Client: The target is a DUF1488 domain-containing protein from unclassified Hyphomicrobiales, possibly just one domain of it. The site spans several strands and loops, mixing nonpolar side chains with charged ones.

Target sequence: MPLLTDPDSAFIRTERGVAFAMREGSTRQACLVTMEALQDMRTKYHADALETSEEEVFQARRPEIEAIARAKFDRGDLSDDGMVEVRAADIS

Starting minibinder, 93 residues: MNAEELKERILELARRIASSDDKREIGRNFKEAGKLFIELRAEDPELAKEALKEVIEIAKGMPKDERDIFLFRFAQIAPDAGDYEGRDLGLNQ

A model of the two together, with the target as the first chain:
């Protein structure tokens, strides 16, 4: 069952990265985008990286991050603790 | 299981997650807790709110970074539990 955007748009910054949820039918799938991935996206897409926080990058690029998470989920690429983790290698 | 048994099982799973270094165990226990929470919320919504409050107490014993992800994941299972720290930390940003 495909992951869809969660209408609640919930997220939280952690030391590991930004955790967010996507909808899988009637339940939610926990996802995380790593700090390194967000830093790479900032470099690639935001000319003034010093003014843009990782949370702001996440919010600005959330559709792209969710598309990557959806693709990883579709191929069964979950971390051992059951999260879909978007890593720096996934950004390129 | 009746509602009280569901709550006690959920709390047992939460305690095992909070004390575990084994990612596979953590993943399995979150999956099972999610199924039980959905069932408990359908059976007794007020008891589900109590269970989440007790999960928050369990989280206080965890290192901060583990605690934040733990609470976030439980909050996504039980969205009608009212105000809790994990839900307030980033939901409107």
């Amino acid at each position: 069952m495909p992951l869809l955007t969660d209408p609640d748009s919930a997220f939280i910054r952690t030391e590991r990265g930004v955790a967010f949820a996507m909808r899988e039918g009637s339940t939610r799938q926990a996802c995380l985008v790593t700090m390194e991935a967000l830093q790479d996206m900032r470099t690639k897409y935001h000319a003034d990286a010093l003014e843009t926080s990782e949370e702001e990058v996440f919010q600005a690029r959330r559709p792209e991050i969710e598309a990557i998470a959806r693709a990883k989920f579709d191929r069964g690429d979950l971390s051992d603790d059951g999260m879909v983790e978007v890593r720096a290698a996934d950004i390129s | 299981m009746n509602a009280e048994e569901l709550k006690e099982r959920i709390l047992e799973l939460a305690r095992r997650i909070a004390s575990s270094d084994d990612k596979r165990e953590i993943g399995r226990n979150f999956k099972e807790a999610g199924k039980l929470f959905i069932e408990l919320r359908a059976e007794d919504p007020e008891l589900a709110k109590e269970a989440l409050k007790e999960v928050i107490e369990i989280a206080k014993g965890m290192p901060k970074d583990e605690r934040d992800i733990f609470l976030f994941r439980f909050a996504q299972i039980a969205p009608d539990a009212g105000d809790y720290e994990g839900r307030d930390l980033g939901l409107n940003q």

How does this design sit on the site?

Consultant: All structures here are computed, and every binding outcome is a prediction drawn from a modelled interface, not a measurement. Binder helix 4 supplies most of the contacts. Its F72 lies against target A10, F11, I12, A19 and F20, and its I69 against target T14, R16 and M83. Binder R73 touches target A30 and M83 and hydrogen-bonds to the backbone of D81, while binder D65 meets target E15 and binder Q76 meets target A21 and R28. From helix 2, binder K23 and R24 reach the acidic target loop carrying D80 and D81.

Client: The first trial puts K23R into binder helix 2. What happens?

Consultant: Predicted binding is essentially unchanged, so the starting design remains the running best. Arginine keeps the positive charge and rests against target D80 and D81 as lysine does. It also comes near the similarly charged target R16, and binder I69 loses contact with target M83.

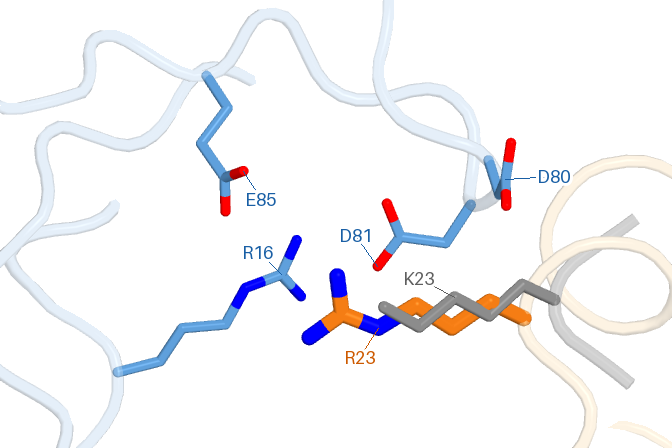
K23R beside target R16, D80 and D81, with the old side chain gray, the new one orange and target residues blue. Dashes in these pictures mark polar contacts in a single prediction; the text goes by what most predictions agree on, which may be fewer bonds.

Client: What about N2S, in a loop at the binder's N-terminus?

Consultant: Predicted affinity stays about level, and the substitution is not kept. Neither asparagine nor the smaller serine makes lasting contact with the target.

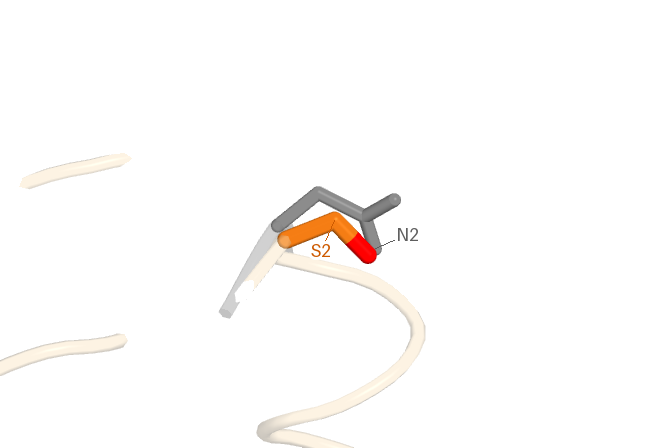
N2S, with no target residue near enough to draw.

Client: How does Q76I in helix 4 fare?

Consultant: Predicted binding is improved, and this becomes the running best. Glutamine touches target A21 and R28, with a backbone hydrogen bond to R28. Isoleucine gives up that bond but keeps both neighbors and adds target A30, while binder D65 slips off target E15. A branched hydrocarbon probably suits two alanines and the aliphatic stem of an arginine better than a polar amide does.

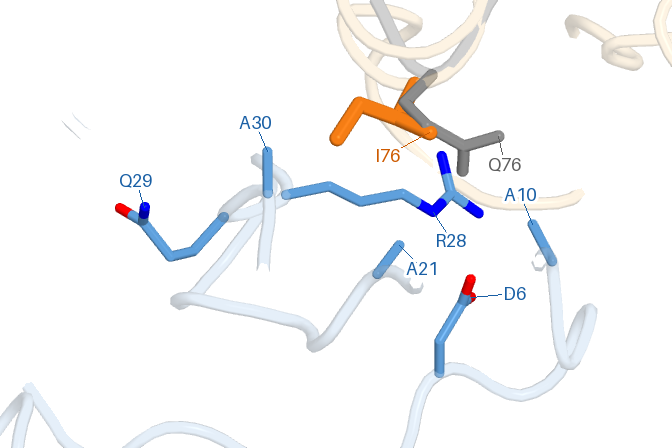
Q76I among target A21, R28 and A30.

Client: On that design, what comes of K23R together with I69T?

Consultant: Predicted affinity decreases sharply, and the pair is dropped. Binder R23 gains salt bridges to target D81 and E85, though it sits near target R16. At binder position 69, isoleucine touches target T14 and M83, whereas threonine reaches only M83. Since K23R alone makes little difference in the starting design, the smaller, more polar threonine is the likelier cause, but it is not tested separately.

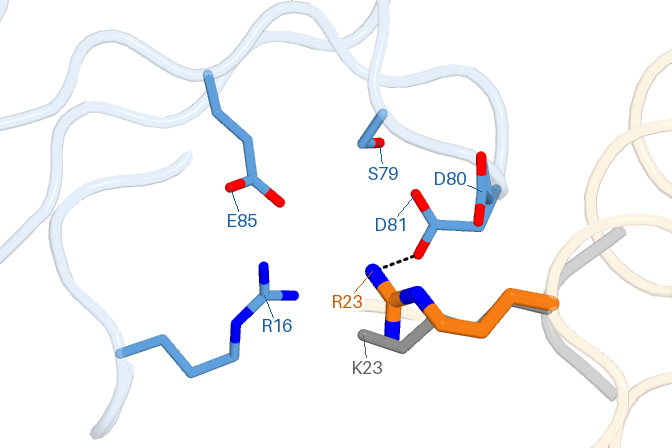
K23R with target R16, D80, D81 and E85.

Client: And D68P with I69L, side by side in helix 4?

Consultant: Predicted affinity increases, so both join Q76I in the running best. Binder D68 only grazes target I12 and T14, while proline settles against I12. Leucine keeps isoleucine's contacts with target T14 and M83 and adds R16. Elsewhere, binder D65 returns to target E15, and binder K23 nears the positive target R16. Removing a charge beside I12 and reshaping the adjacent side chain may both improve the nonpolar fit, but the credit belongs to the pair.

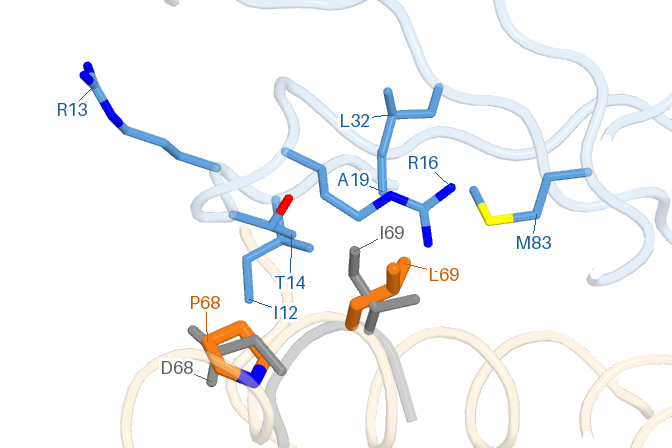
D68P and I69L with target I12, T14, R16 and M83.

Client: What does K23R do alone in this background?

Consultant: It leaves predicted binding about the same, and lysine stays. Both side chains lie against target D80 and D81 and close to target R16, so the two cations appear interchangeable here.

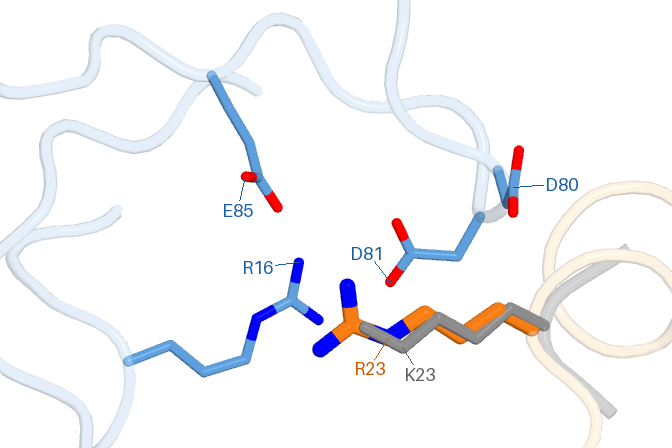
K23R near target R16, D80 and D81.

Client: What follows from R24H in helix 2 plus L69Q in helix 4?

Consultant: Predicted binding is greatly reduced, and neither is carried forward. Histidine still touches target D80 but lacks arginine's salt bridge to it. Glutamine hydrogen-bonds to target R16 and stays against M83, but loses leucine's packing with T14 and R16. Either the weaker charge pairing or the lost nonpolar contact could be responsible, and the new hydrogen bond evidently does not make up the difference.

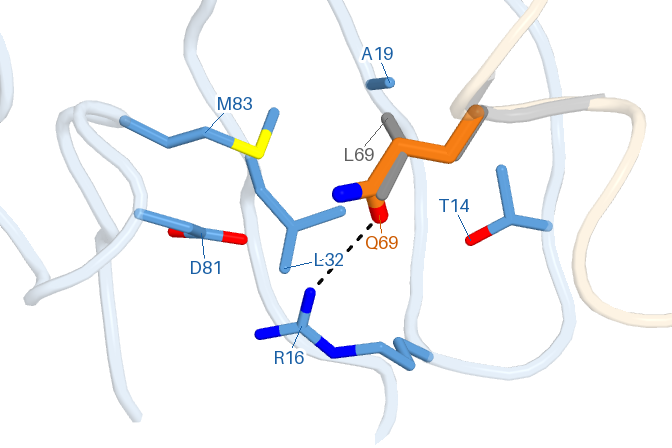
L69Q with target T14, R16 and M83.

Client: How about G27F in helix 2?

Consultant: There is no real change in predicted affinity, so glycine remains. It scarcely reaches target D80, D81 and G82, whereas phenylalanine lies against D81 and G82. However, binder R24 loses its packing with target D80, and binder R73 with target A30. The ring may simply trade one set of contacts for another.

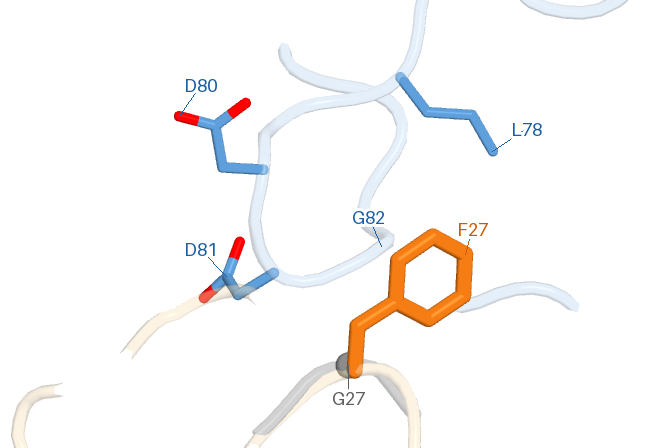
G27F beside target D80, D81 and G82.

Client: And F37Y, further along that helix?

Consultant: Predicted binding is effectively unchanged, and the running best stands. Neither ring steadily engages the target, so the added hydroxyl has no evident partner there. Binder L91 loses contact with target I12 at no apparent cost.

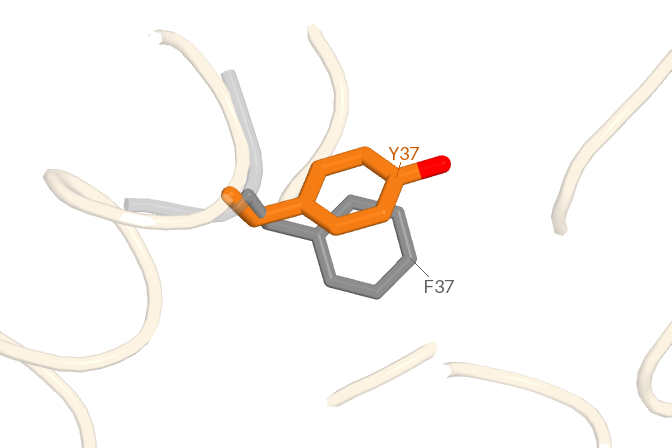
F37Y, with no target residue within drawing distance.

Client: What happens with D65E and P79I, toward opposite ends of helix 4?

Consultant: Predicted affinity holds roughly steady, and the pair is not kept. Glutamate touches target E15 as aspartate does, placing negative charges close together. Proline touches target R23 and R28, isoleucine only R28. The binder's D80 gains contact with target T27 and a hydrogen bond to the backbone of R28, but binder F72 loses target A10 and F11. These shifts may cancel.

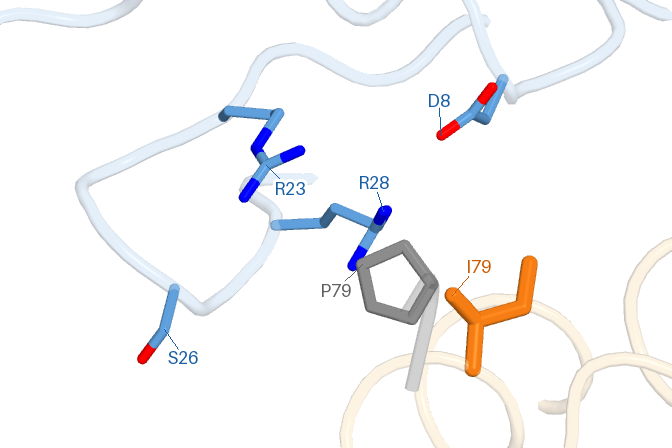
P79I near target R23, S26 and R28.

Client: And F72M with I76L, both in helix 4?

Consultant: Predicted binding is strongly reduced, so both are discarded. Methionine keeps target I12, A19 and F20 but misses A10 and F11, which phenylalanine also covers. Leucine meets the same target A21, R28 and A30 as isoleucine. Binder K23 and I26 lose target D81, and binder R73 loses target A30. Losing the broad ring is a plausible cause, though leucine's different shape may also contribute.

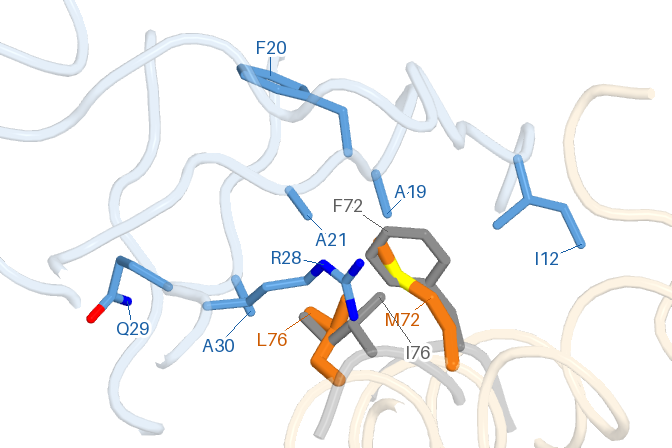
F72M and I76L with target I12, A19, F20, A21, R28 and A30.

Client: What does D65V give?

Consultant: Predicted binding is about unchanged, so aspartate stays. Valine keeps the contact with target E15. Removing an acid next to another acid might be expected to help, but any repulsion here seems to matter little.

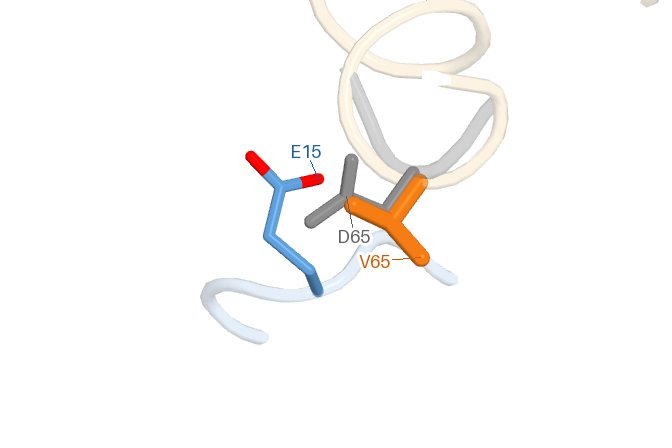
D65V beside target E15.

Client: And D65H at the same position?

Consultant: Again predicted affinity hardly moves, and the substitution is left behind. Histidine also rests against target E15. Acidic, nonpolar and aromatic side chains all make this contact, which suggests a tolerant position.

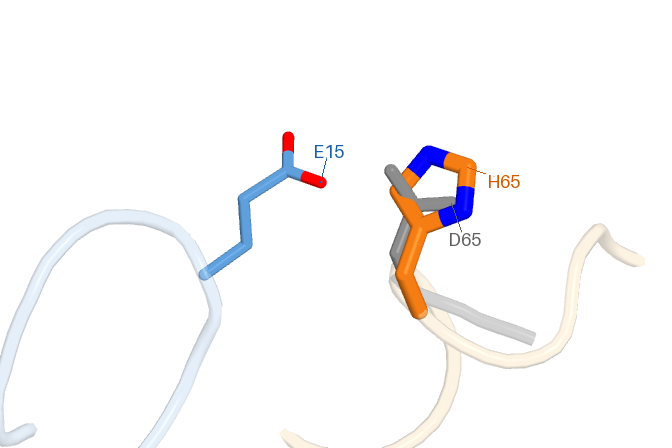
D65H beside target E15.

Client: What is the result of L69A?

Consultant: Predicted affinity decreases steeply, and leucine is retained. Leucine spans target T14, R16 and M83, while alanine merely brushes T14. Binder I26 also loses target D81. Because this substitution comes alone and alanine is still nonpolar, it suggests that position 69 needs bulk and reach. That fits the trials containing threonine and glutamine, which also lose packing here.

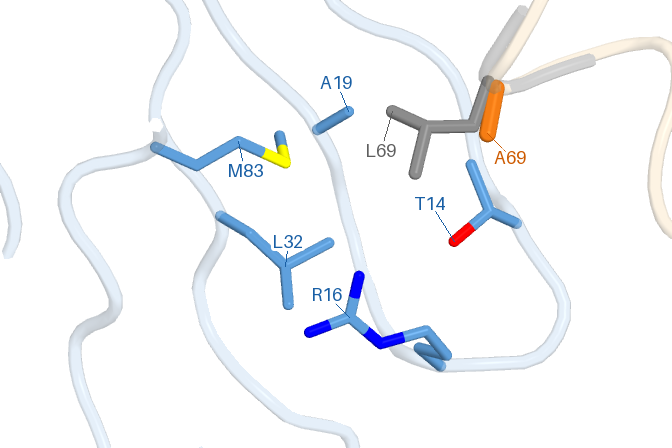
L69A with target T14, R16, L32 and M83.

Client: How does N92I in helix 5 turn out?

Consultant: Predicted binding stays much the same, so it is not adopted. Asparagine touches target F11, and isoleucine touches A10 instead. Binder Q93 gains a hydrogen bond between its backbone and that of target F11, while binder L91 leaves target I12. The binder's C-terminal end seems to rearrange without net benefit.

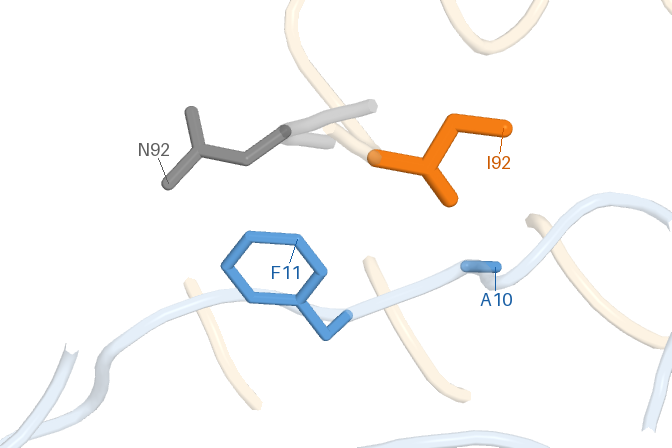
N92I near target A10 and F11, with the old binder laid onto the new pose.

Client: What about P79A in helix 4?

Consultant: Predicted binding is improved, making this the running best. Alanine gives up proline's contact with target R23, but stays against R28 and adds a backbone hydrogen bond to it. The binder's neighboring D80 now touches target T27 and R28 and hydrogen-bonds to the R28 backbone, although binder L91 loses target I12.

A small residue without proline's ring may let this end of the helix settle against the target strand. Removing proline is not necessarily enough: P79I, paired with D65E, brings similar contacts for binder D80 with no predicted gain, and lacks alanine's backbone bond.

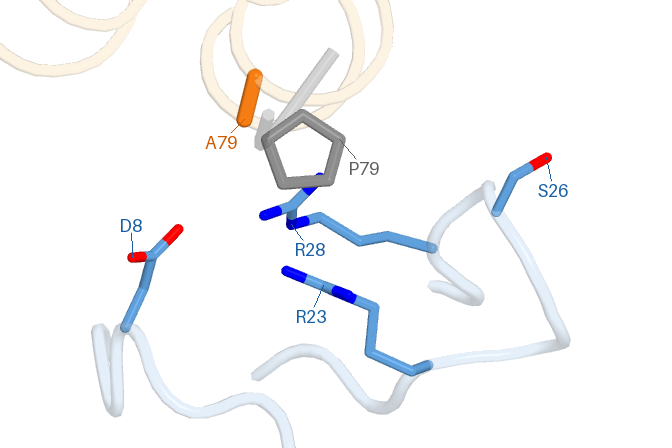
P79A near target R23, S26 and R28.

Client: What does F72R do to that design?

Consultant: Predicted affinity decreases sharply, and phenylalanine stays. Its ring covers target A10, F11, I12, A19 and F20. The arginine variant cannot be placed reliably on the target, so its contacts are unknown, but a charged group is probably a poor match for that nonpolar patch.

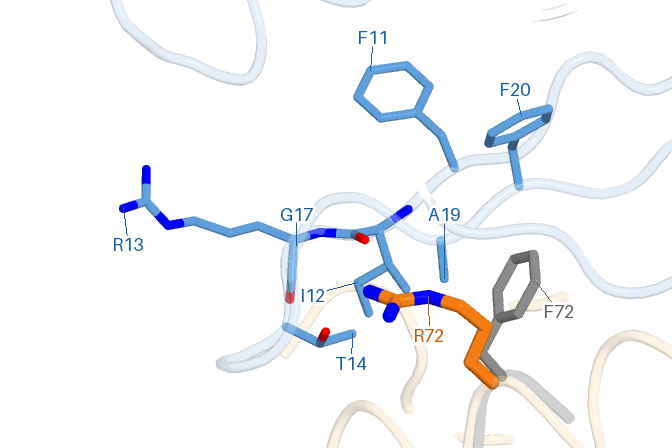
F72R near target F11, I12, A19 and F20, with the variant laid onto the earlier design's pose.

Client: Which design is best overall?

Consultant: The one carrying D68P, I69L, Q76I and P79A. Its predicted binding is greatly improved over the start, and its interface is modelled with confidence.

Final sequence: MNAEELKERILELARRIASSDDKREIGRNFKEAGKLFIELRAEDPELAKEALKEVIEIAKGMPKDERPLFLFRFAIIAADAGDYEGRDLGLNQ

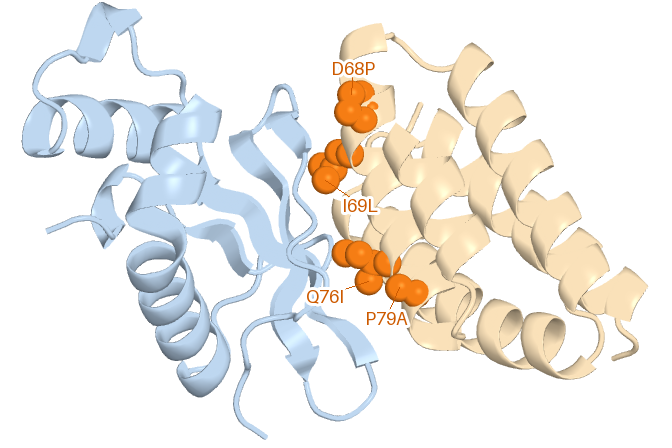
The final complex, with the target pale blue, the binder pale orange and side chains that differ from the start as orange spheres.

Client: What does this target want from a binder?

Consultant: The predictions favor a nonpolar face on binder helix 4: phenylalanine at 72 over the patch around target I12 and F20, a leucine-sized hydrocarbon at 69 against target T14, R16, L32 and M83, and isoleucine at 76 beside target R28 and A30. They also favor alanine at 79 and, at least alongside L69, proline at 68.

Charged contacts surround that face. In the final model, binder R24 forms a salt bridge with target D80, binder D80 with target R28, and binder R87 with target D8, though no trial isolates their value. Binder position 23 accepts lysine or arginine, and 65 tolerates varied chemistry. The predictions argue against shrinking position 69 or putting arginine at 72 and, less directly, against polar residues at 69 or methionine at 72.